Biochemist: The target is homoarginine-6-hydroxylase 2-ODD-C23.2 from Arabidopsis thaliana: MVIYHRKVVFTYVRAKRFYHFLNIEMVTDFKSLLPVIDISPLLAKCDDFDMAEDAGVVEVVGKLDRACRDVGFFYVIGHGISDDLINKVKEMTHQFFELPYEEKLKIKITPTAGYRGYQRIGVNFTSGKQDMHEAIDCYREFKQGKHGDIGKVLEGPNQWPGNPQEYKDLMEKYIKLCTDLSRNILRGISLALGGSPYEFEGKMLRDPFWVMRIIGYPGVNQENVIGCGAHTDYGLLTLINQDDDKTALQVKNVDGDWIPAIPIPGSFICNIGDMLTILSNGVYQSTLHKVINNSPKYRVCVAFFYETNFEAEVEPLDIFKEKHPRKETSQVAKRVVYGQHLINKVLTTFANLVENS

The starting minibinder is: DERVKRLIEEAEELLKDAEELIKNGDLEEAIKAAEWLLLEVKYLIFAARMLMEQGDLEAARRLLQLATELINLAQEIVDLALKLNPDSEEAKRLLEEVKKLIDRLEQLLEEIKN

In silico complex, binder last:
Amino acid sequence: MVIYHRKVVFTYVRAKRFYHFLNIEMVTDFKSLLPVIDISPLLAKCDDFDMAEDAGVVEVVGKLDRACRDVGFFYVIGHGISDDLINKVKEMTHQFFELPYEEKLKIKITPTAGYRGYQRIGVNFTSGKQDMHEAIDCYREFKQGKHGDIGKVLEGPNQWPGNPQEYKDLMEKYIKLCTDLSRNILRGISLALGGSPYEFEGKMLRDPFWVMRIIGYPGVNQENVIGCGAHTDYGLLTLINQDDDKTALQVKNVDGDWIPAIPIPGSFICNIGDMLTILSNGVYQSTLHKVINNSPKYRVCVAFFYETNFEAEVEPLDIFKEKHPRKETSQVAKRVVYGQHLINKVLTTFANLVENS
Amino acid sequence: DERVKRLIEEAEELLKDAEELIKNGDLEEAIKAAEWLLLEVKYLIFAARMLMEQGDLEAARRLLQLATELINLAQEIVDLALKLNPDSEEAKRLLEEVKKLIDRLEQLLEEIKN
Repeated sequence: MVIYHRKVVFTYVRAKRFYHFLNIEMVTDFKSLLPVIDISPLLAKCDDFDMAEDAGVVEVVGKLDRACRDVGFFYVIGHGISDDLINKVKEMTHQFFELPYEEKLKIKITPTAGYRGYQRIGVNFTSGKQDMHEAIDCYREFKQGKHGDIGKVLEGPNQWPGNPQEYKDLMEKYIKLCTDLSRNILRGISLALGGSPYEFEGKMLRDPFWVMRIIGYPGVNQENVIGCGAHTDYGLLTLINQDDDKTALQVKNVDGDWIPAIPIPGSFICNIGDMLTILSNGVYQSTLHKVINNSPKYRVCVAFFYETNFEAEVEPLDIFKEKHPRKETSQVAKRVVYGQHLINKVLTTFANLVENS
Repeated sequence: DERVKRLIEEAEELLKDAEELIKNGDLEEAIKAAEWLLLEVKYLIFAARMLMEQGDLEAARRLLQLATELINLAQEIVDLALKLNPDSEEAKRLLEEVKKLIDRLEQLLEEIKN
């Protein structure tokens, strides 16, 4: 008995990092609640015609499939976006949110600004519960008239902070990199579902809309403050860039338990959304998640949402209906017009914001 | 099969749209359409390879012929863009992609002959 205790080192180092201390394998499994996926082999081959046959790609695709069938959340490393850029995005966001309230209001969200801009603490609600955060809402910009009467609501430029002065240029570079990264991850996910690499780059998907929420969570001196209530994401894929030193994001696993998404420096947290659930014919399920704040420190989270084309009429892709047939054949209401839904959400959110001001 | 038919329809629609953008003189939108033409070529090549593995060489040939039409139009757009703005980094990138796809198409068309 004692000899096993010593050999397992596990008891001794279980509180420690990483360790050789299991029987290590058991503690290692303990500490890794969400998968960590190095996608560098995928990125190295994602433009090659024979990428589907590459052994490195096959391995990454298998990990993506398991993560998306299981929890629908995973860390992404080997993504090629520099630590300096990732950190600068958070640092400049901290600088903006530290400004006096009157300075932040200069870019406040309004209808004439295309519903883009700053929202003060306490005006957002999720499932009827107040969210304790402030935010900047940004959307892909597009030419006047491109999306008809439906898109008119969102026409116009994003309202970027003028302080820090470099904020706009930094964020536009970051958005392009996140767009490219998301597209390449979706090629891996397309292969994981048994399609070609390009199934998420078809006519209604290859000119994606995007949304970005730049979120600040005030520090709290009490436990279990709701920073953002439980929800699923609407689009295809979300990339989360958050402060490294606080765990606040919680994810609901397949067993119904809330598990923490502990920050890993230099990684993105990546999760699937509702449109991917529909497009995959339900093989991958979008995942409930929430933000519960227990820290006295201010926390920044920059969430990038990769979406469909604005006019996309979203339904299960034929190839995935063929490869993953389902017996529940309710065709009612599985077809969603993305842009109409987005606009309805934008208008409802703003009406509630005005009402609760 | 129905999936092949839909791929053909989508490619033909994109070809028509791109031709219309060129005719209207909207070079910026035509360059974007060229990018989408090349993406569709990649899709057609992937589908053609699957058909070749299944032994349906006639369907594979149809897809590769359609891919050739798309890439020829994309090359035309890229060549025009470079004539009008030789410093366009987007057009230079697309030209390199066109060259790679032409090489791949020729390789596959030769495989079908044998």

Structural biologist: None of these binders has been made or tested, so structures and outcomes alike are predictions.

Biochemist: The first design edits the binder with R6K, L14Q and W36T. What do the old residues touch, and how does it fare?

Structural biologist: On helix 1, R6 forms a salt bridge with target D318, and L14 meets target R206. On helix 2, W36 lies against target R206 and D207. The design ranks worse and cannot be placed reliably on the target. Losing tryptophan's broad surface may matter, but no edit is isolated.

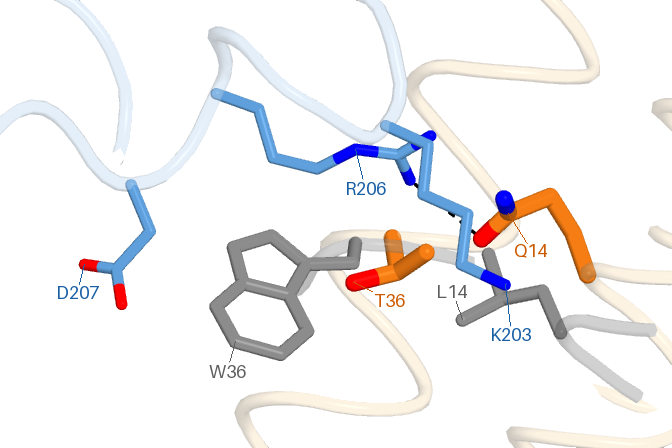
Binder edits W36T and L14Q near target K203, R206 and D207, with old side chains gray, new ones orange and target residues blue. Throughout, dashed lines are the polar contacts of just the one model drawn; some don't hold up in repeat predictions, and the text doesn't count them.

Biochemist: What about E10L, D17E and A47L?

Structural biologist: E10 and D17 on helix 1 and A47 on helix 2 have no lasting target contacts. This comes out slightly behind the parent, still the starting design. L10 reaches target K203 and binder Y43 gains target S196, so the contacts don't explain the dip.

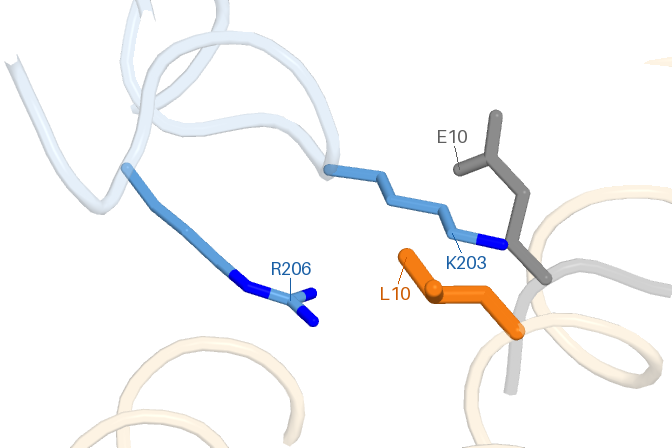
Binder edit E10L near target K203 and R206.

Biochemist: And E28M, W36N and Y43Q, along helix 2?

Structural biologist: E28 has no steady partner, W36 covers target R206 and D207, and Y43 rests on target Y198 while hydrogen-bonding to target E199. The set is predicted to be harmful. N36 keeps only target R206; Q43 keeps target Y198 but bonds to the backbone of target E201 instead. Smaller polar residues probably cover this surface less well than aromatics.

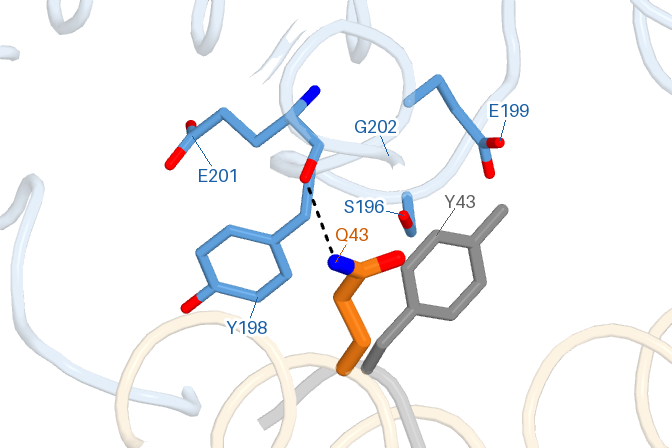
Binder edit Y43Q near target S196, Y198, E199, E201 and G202.

Biochemist: How do E10I, D17Y and A47L fare?

Structural biologist: None of the old residues engages the target steadily. The design ranks slightly better and becomes the parent. I10 grazes target R206, and binder Y43 again gains target S196. The second design also has A47L, so the difference between them lies at binder positions 10 and 17.

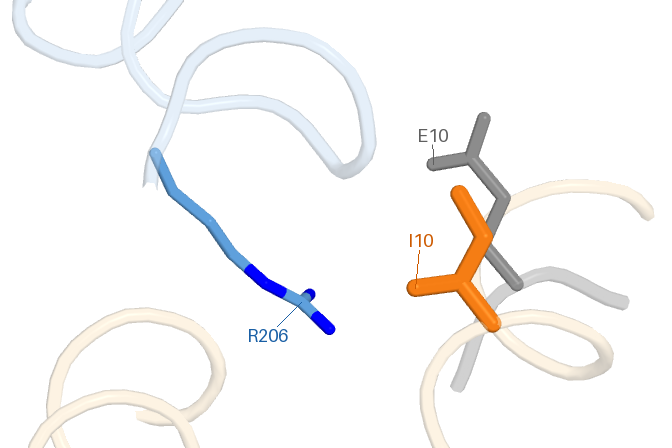
Binder edit E10I near target R206.

Biochemist: From there, I10W and Y17E?

Structural biologist: I10 only brushes target R206, and Y17 has no steady partner. The pair comes out slightly behind. W10 lies against target K203, but that contact brings no net benefit alongside Y17E.

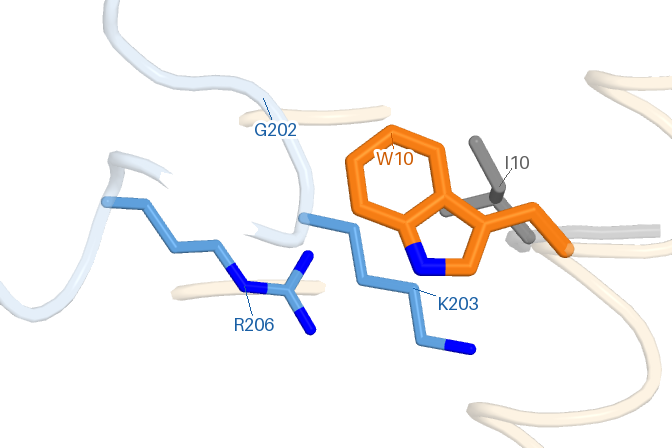
Binder edit I10W near target G202, K203 and R206.

Biochemist: What of I10L, Y17E and A30L?

Structural biologist: Only I10 reaches the target, lightly; Y17 and helix 2's A30 make no lasting contact. This ranks worse. L10 meets target K203 while E17 and L30 find no partner, which leaves the drop unexplained.

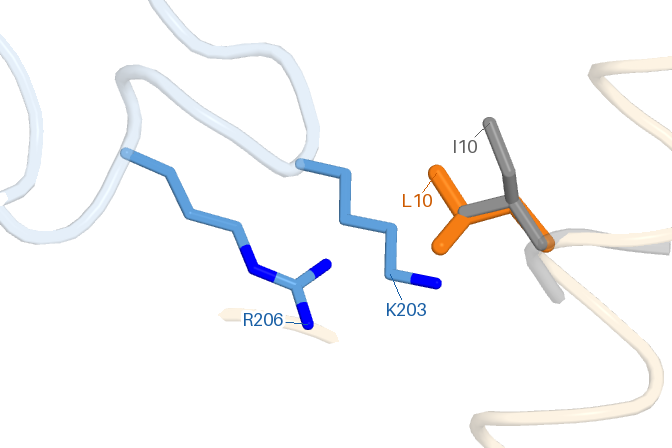
Binder edit I10L near target K203 and R206.

Biochemist: And I10F with Y17E?

Structural biologist: Again, the only old contact is I10's light one with target R206. The prediction puts this behind the parent, although F10 touches target K203 and R206. Bulk here may be unhelpful, but these three designs all share Y17E, so the effects can't be separated.

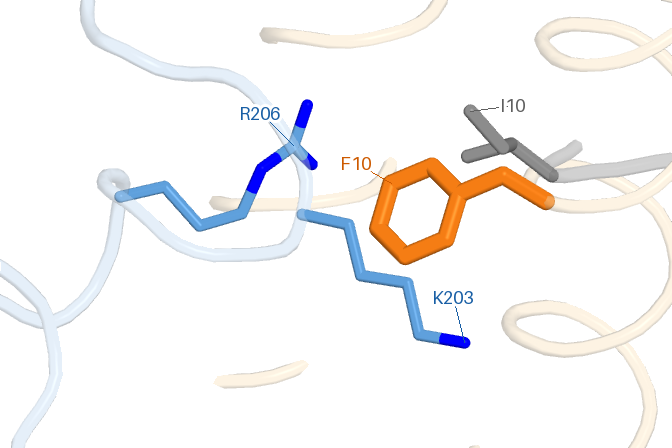
Binder edit I10F near target K203 and R206.

Biochemist: What does A30L do alone?

Structural biologist: A30 has no steady target partner. The edit is predicted to be harmful. L30 has none either, yet binder K32 gains a salt bridge with target D207 and binder Y43 loses target S196. The effect looks indirect, perhaps through a shift in how the helices sit.

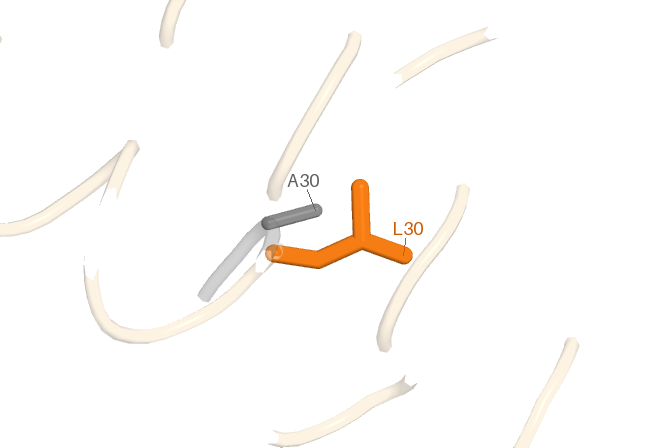
Binder edit A30L, with no target residue near enough to draw.

Biochemist: How about E13M and Y43L?

Structural biologist: On helix 1, E13 pairs with target K203. Y43 touches target S196 and Y198 and hydrogen-bonds to target E199. The design ranks far worse, with no dependable bound arrangement. Neither new side chain can make those polar interactions, a plausible cause, though each edit's share is unknown.

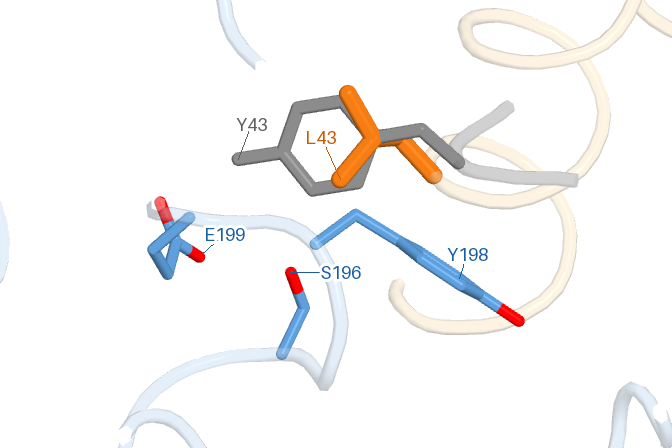
Binder edit Y43L near target S196, Y198 and E199.

Biochemist: And E35D with L47Y?

Structural biologist: Neither old residue, both on helix 2, holds a target contact. This comes out ahead and becomes the parent. Y47 rests against target S196 and hydrogen-bonds to target E199, while D35 stays unengaged. The tyrosine's reach and hydroxyl may help, but it isn't isolated.

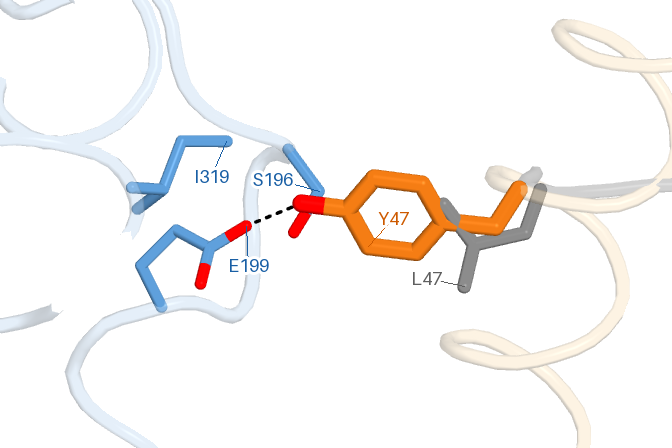
Binder edit L47Y near target S196, E199 and I319.

Biochemist: What happens with L14Q, K100V and L101T?

Structural biologist: L14 grazes target R206. On helix 4, L101 sits against target F49, which K100 just brushes. The edits are predicted to be harmless but bring no gain, so the parent stays. V100 and T101 keep similar contacts. Q14 hydrogen-bonds to target R206 while binder E13 loses its bridge to target K203, so gains and losses may cancel.

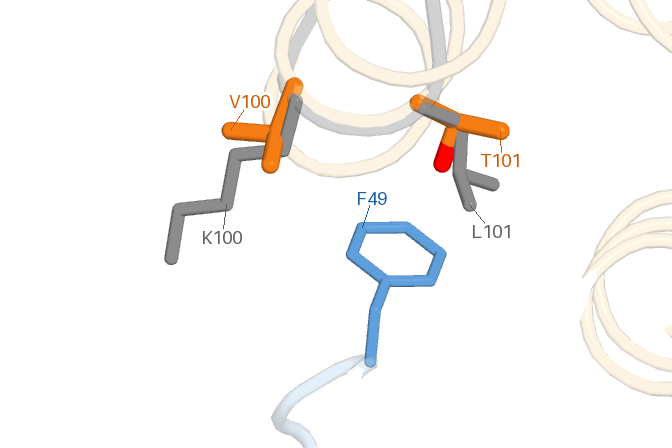
Binder edits L101T and K100V near target F49.

Biochemist: What about I10A, Y17E, A30L, D35E and Y47E together?

Structural biologist: Of these, only Y47 has steady contacts in this parent, with target S196 and E199. The design ranks better, and all five edits carry forward. E17 now forms a salt bridge with target R206, as do binder R6 with target E322 and binder D26 with target K143. These pairs may outweigh placing E47 near the like-charged target E199. Earlier designs with E17 lack its bridge and have larger residues at binder position 10, so alanine might make room.

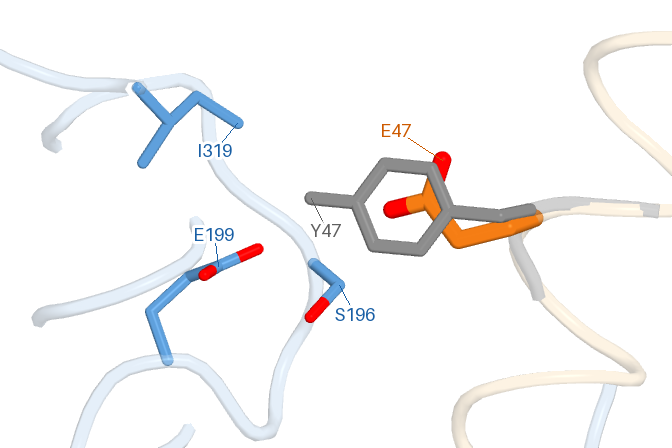
Binder edit Y47E near target S196, E199 and I319.

Biochemist: Then R3A, L30A and E47Y?

Structural biologist: R3, on helix 1, touches target I319, L30 has no partner, and E47 sits near target E199. The combination is predicted to be harmful. Y47 regains target S196 and E199, but A3 loses its contact, binder D26 loses target K143, and binder W36 loses a hydrogen bond to target R206's backbone. Those losses may dominate.

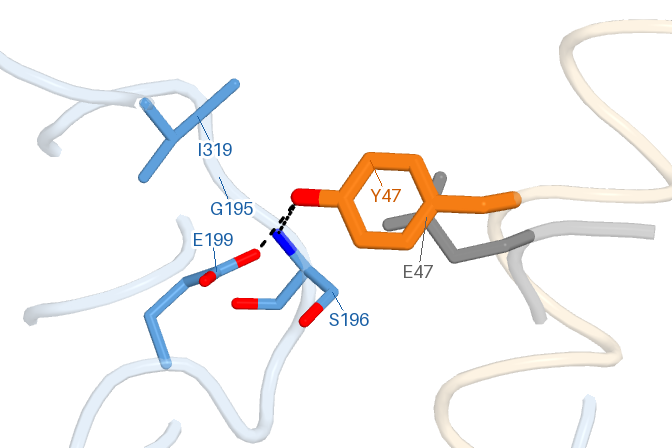
Binder edit E47Y near target G195, S196, E199 and I319.

Biochemist: And A10R, L30A and E47A?

Structural biologist: A10 and L30 lack steady contacts, and E47 neighbours target E199. This comes out far behind. No new residue engages the target, and the same binder D26 and W36 bonds disappear. Both designs share L30A, hinting that leucine supports those bonds here, despite hurting an earlier parent. R10 may also suit the positive target K203 and R206 poorly.

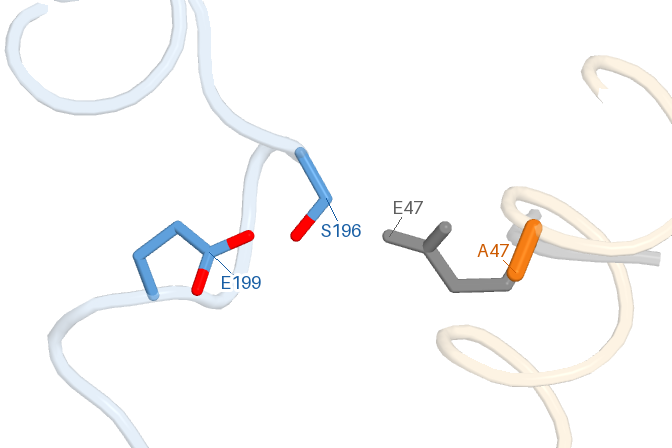
Binder edit E47A near target S196 and E199.

Biochemist: How do E2P, I45F and L101A do?

Structural biologist: E2 on helix 1 and I45 on helix 2 have no steady partners, while L101 lies against target F49. The set is predicted to be helpful and gives the new parent. F45 and binder K42 now meet target F49, A101 only grazes it, and P2 stays unengaged. Shrinking one side chain may let the new aromatic ring settle against the target's.

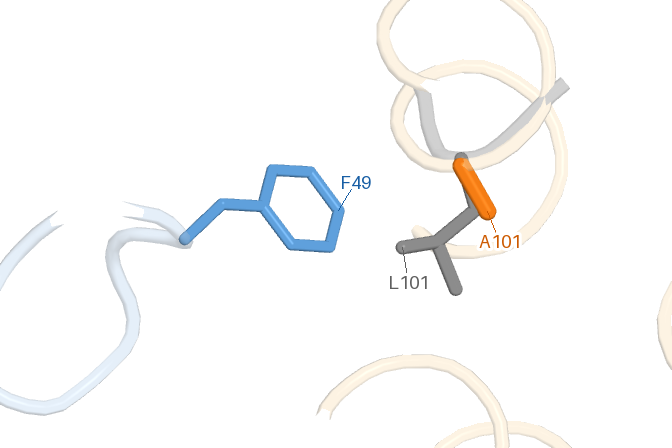
Binder edit L101A near target F49.

Biochemist: What about P2E and F45I?

Structural biologist: P2 has no target partner, and F45 touches target F49. Reverting both ranks slightly worse. I45 and A101 both contact target F49, which may be why the cost is small; it could come from either edit.

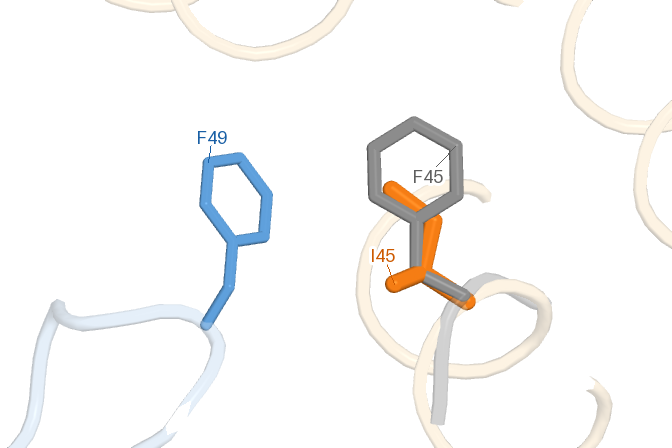
Binder edit F45I near target F49.

Biochemist: And E35D with E40D?

Structural biologist: Neither helix 2 glutamate holds a target contact. The design ranks level with the parent, which stays. D35 remains unengaged and D40 forms a salt bridge with target R206, but binder R6 loses its bridge to target E322. The contacts seem to be traded without net gain.

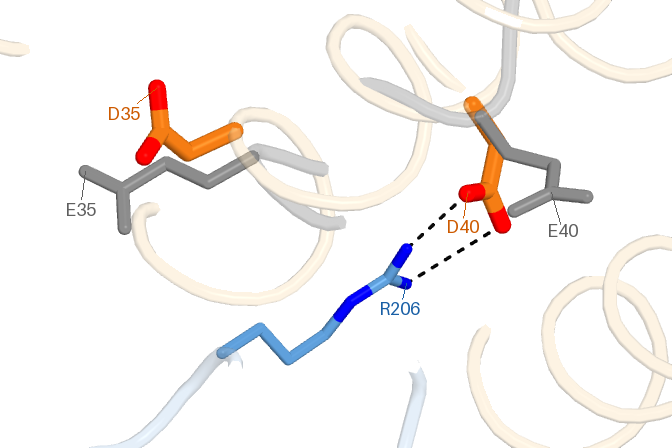
Binder edits E40D and E35D near target R206.

Biochemist: Which design is best overall?

Structural biologist: The one carrying E2P, E10A, D17E, A30L, I45F, A47E and L101A. It ranks far better than the start, and its interface is predicted with confidence: DPRVKRLIEAAEELLKEAEELIKNGDLEELIKAAEWLLLEVKYLFFEARMLMEQGDLEAARRLLQLATELINLAQEIVDLALKLNPDSEEAKRLLEEVKKAIDRLEQLLEEIKN

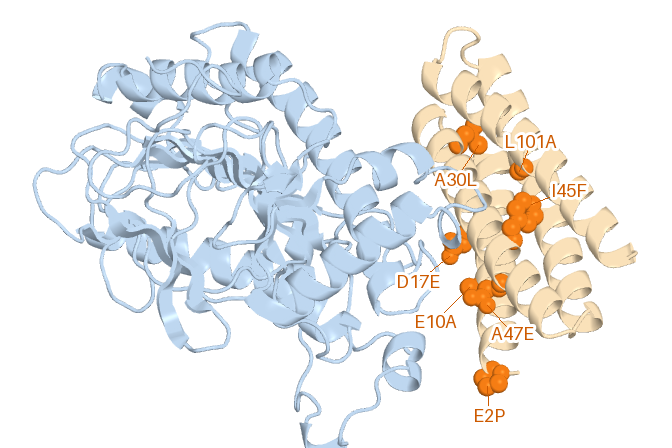
The final complex, with the target pale blue, the binder pale orange and side chains that differ from the start as orange spheres.

Biochemist: So what does this target want from a binder?

Structural biologist: The predictions favor a largely aromatic face on binder helix 2: W36 against target R206 and D207, L39 against target Y198 and E201, F46 against target S196 and P197, and Y43 against target Y198 with a hydrogen bond to target E199. They also favor surrounding target F49 with binder F45 and the long side chains of K42, K100 and R104, while binder position 101 can be small.

Around that core they favor complementary charges: binder R6 with target D318 and E322, binder E13 with target K203, binder D26 with target K143, binder R49 with target E53, and binder R104 with target D50.

They argue against replacing binder W36 or Y43, or putting aromatics or arginine at binder position 10, though that evidence comes from combined edits. Binder L30 and E47 belong to a favorable combination and may not transfer alone. An added contact is not enough to improve a prediction, so each edit needs judging across the whole interface.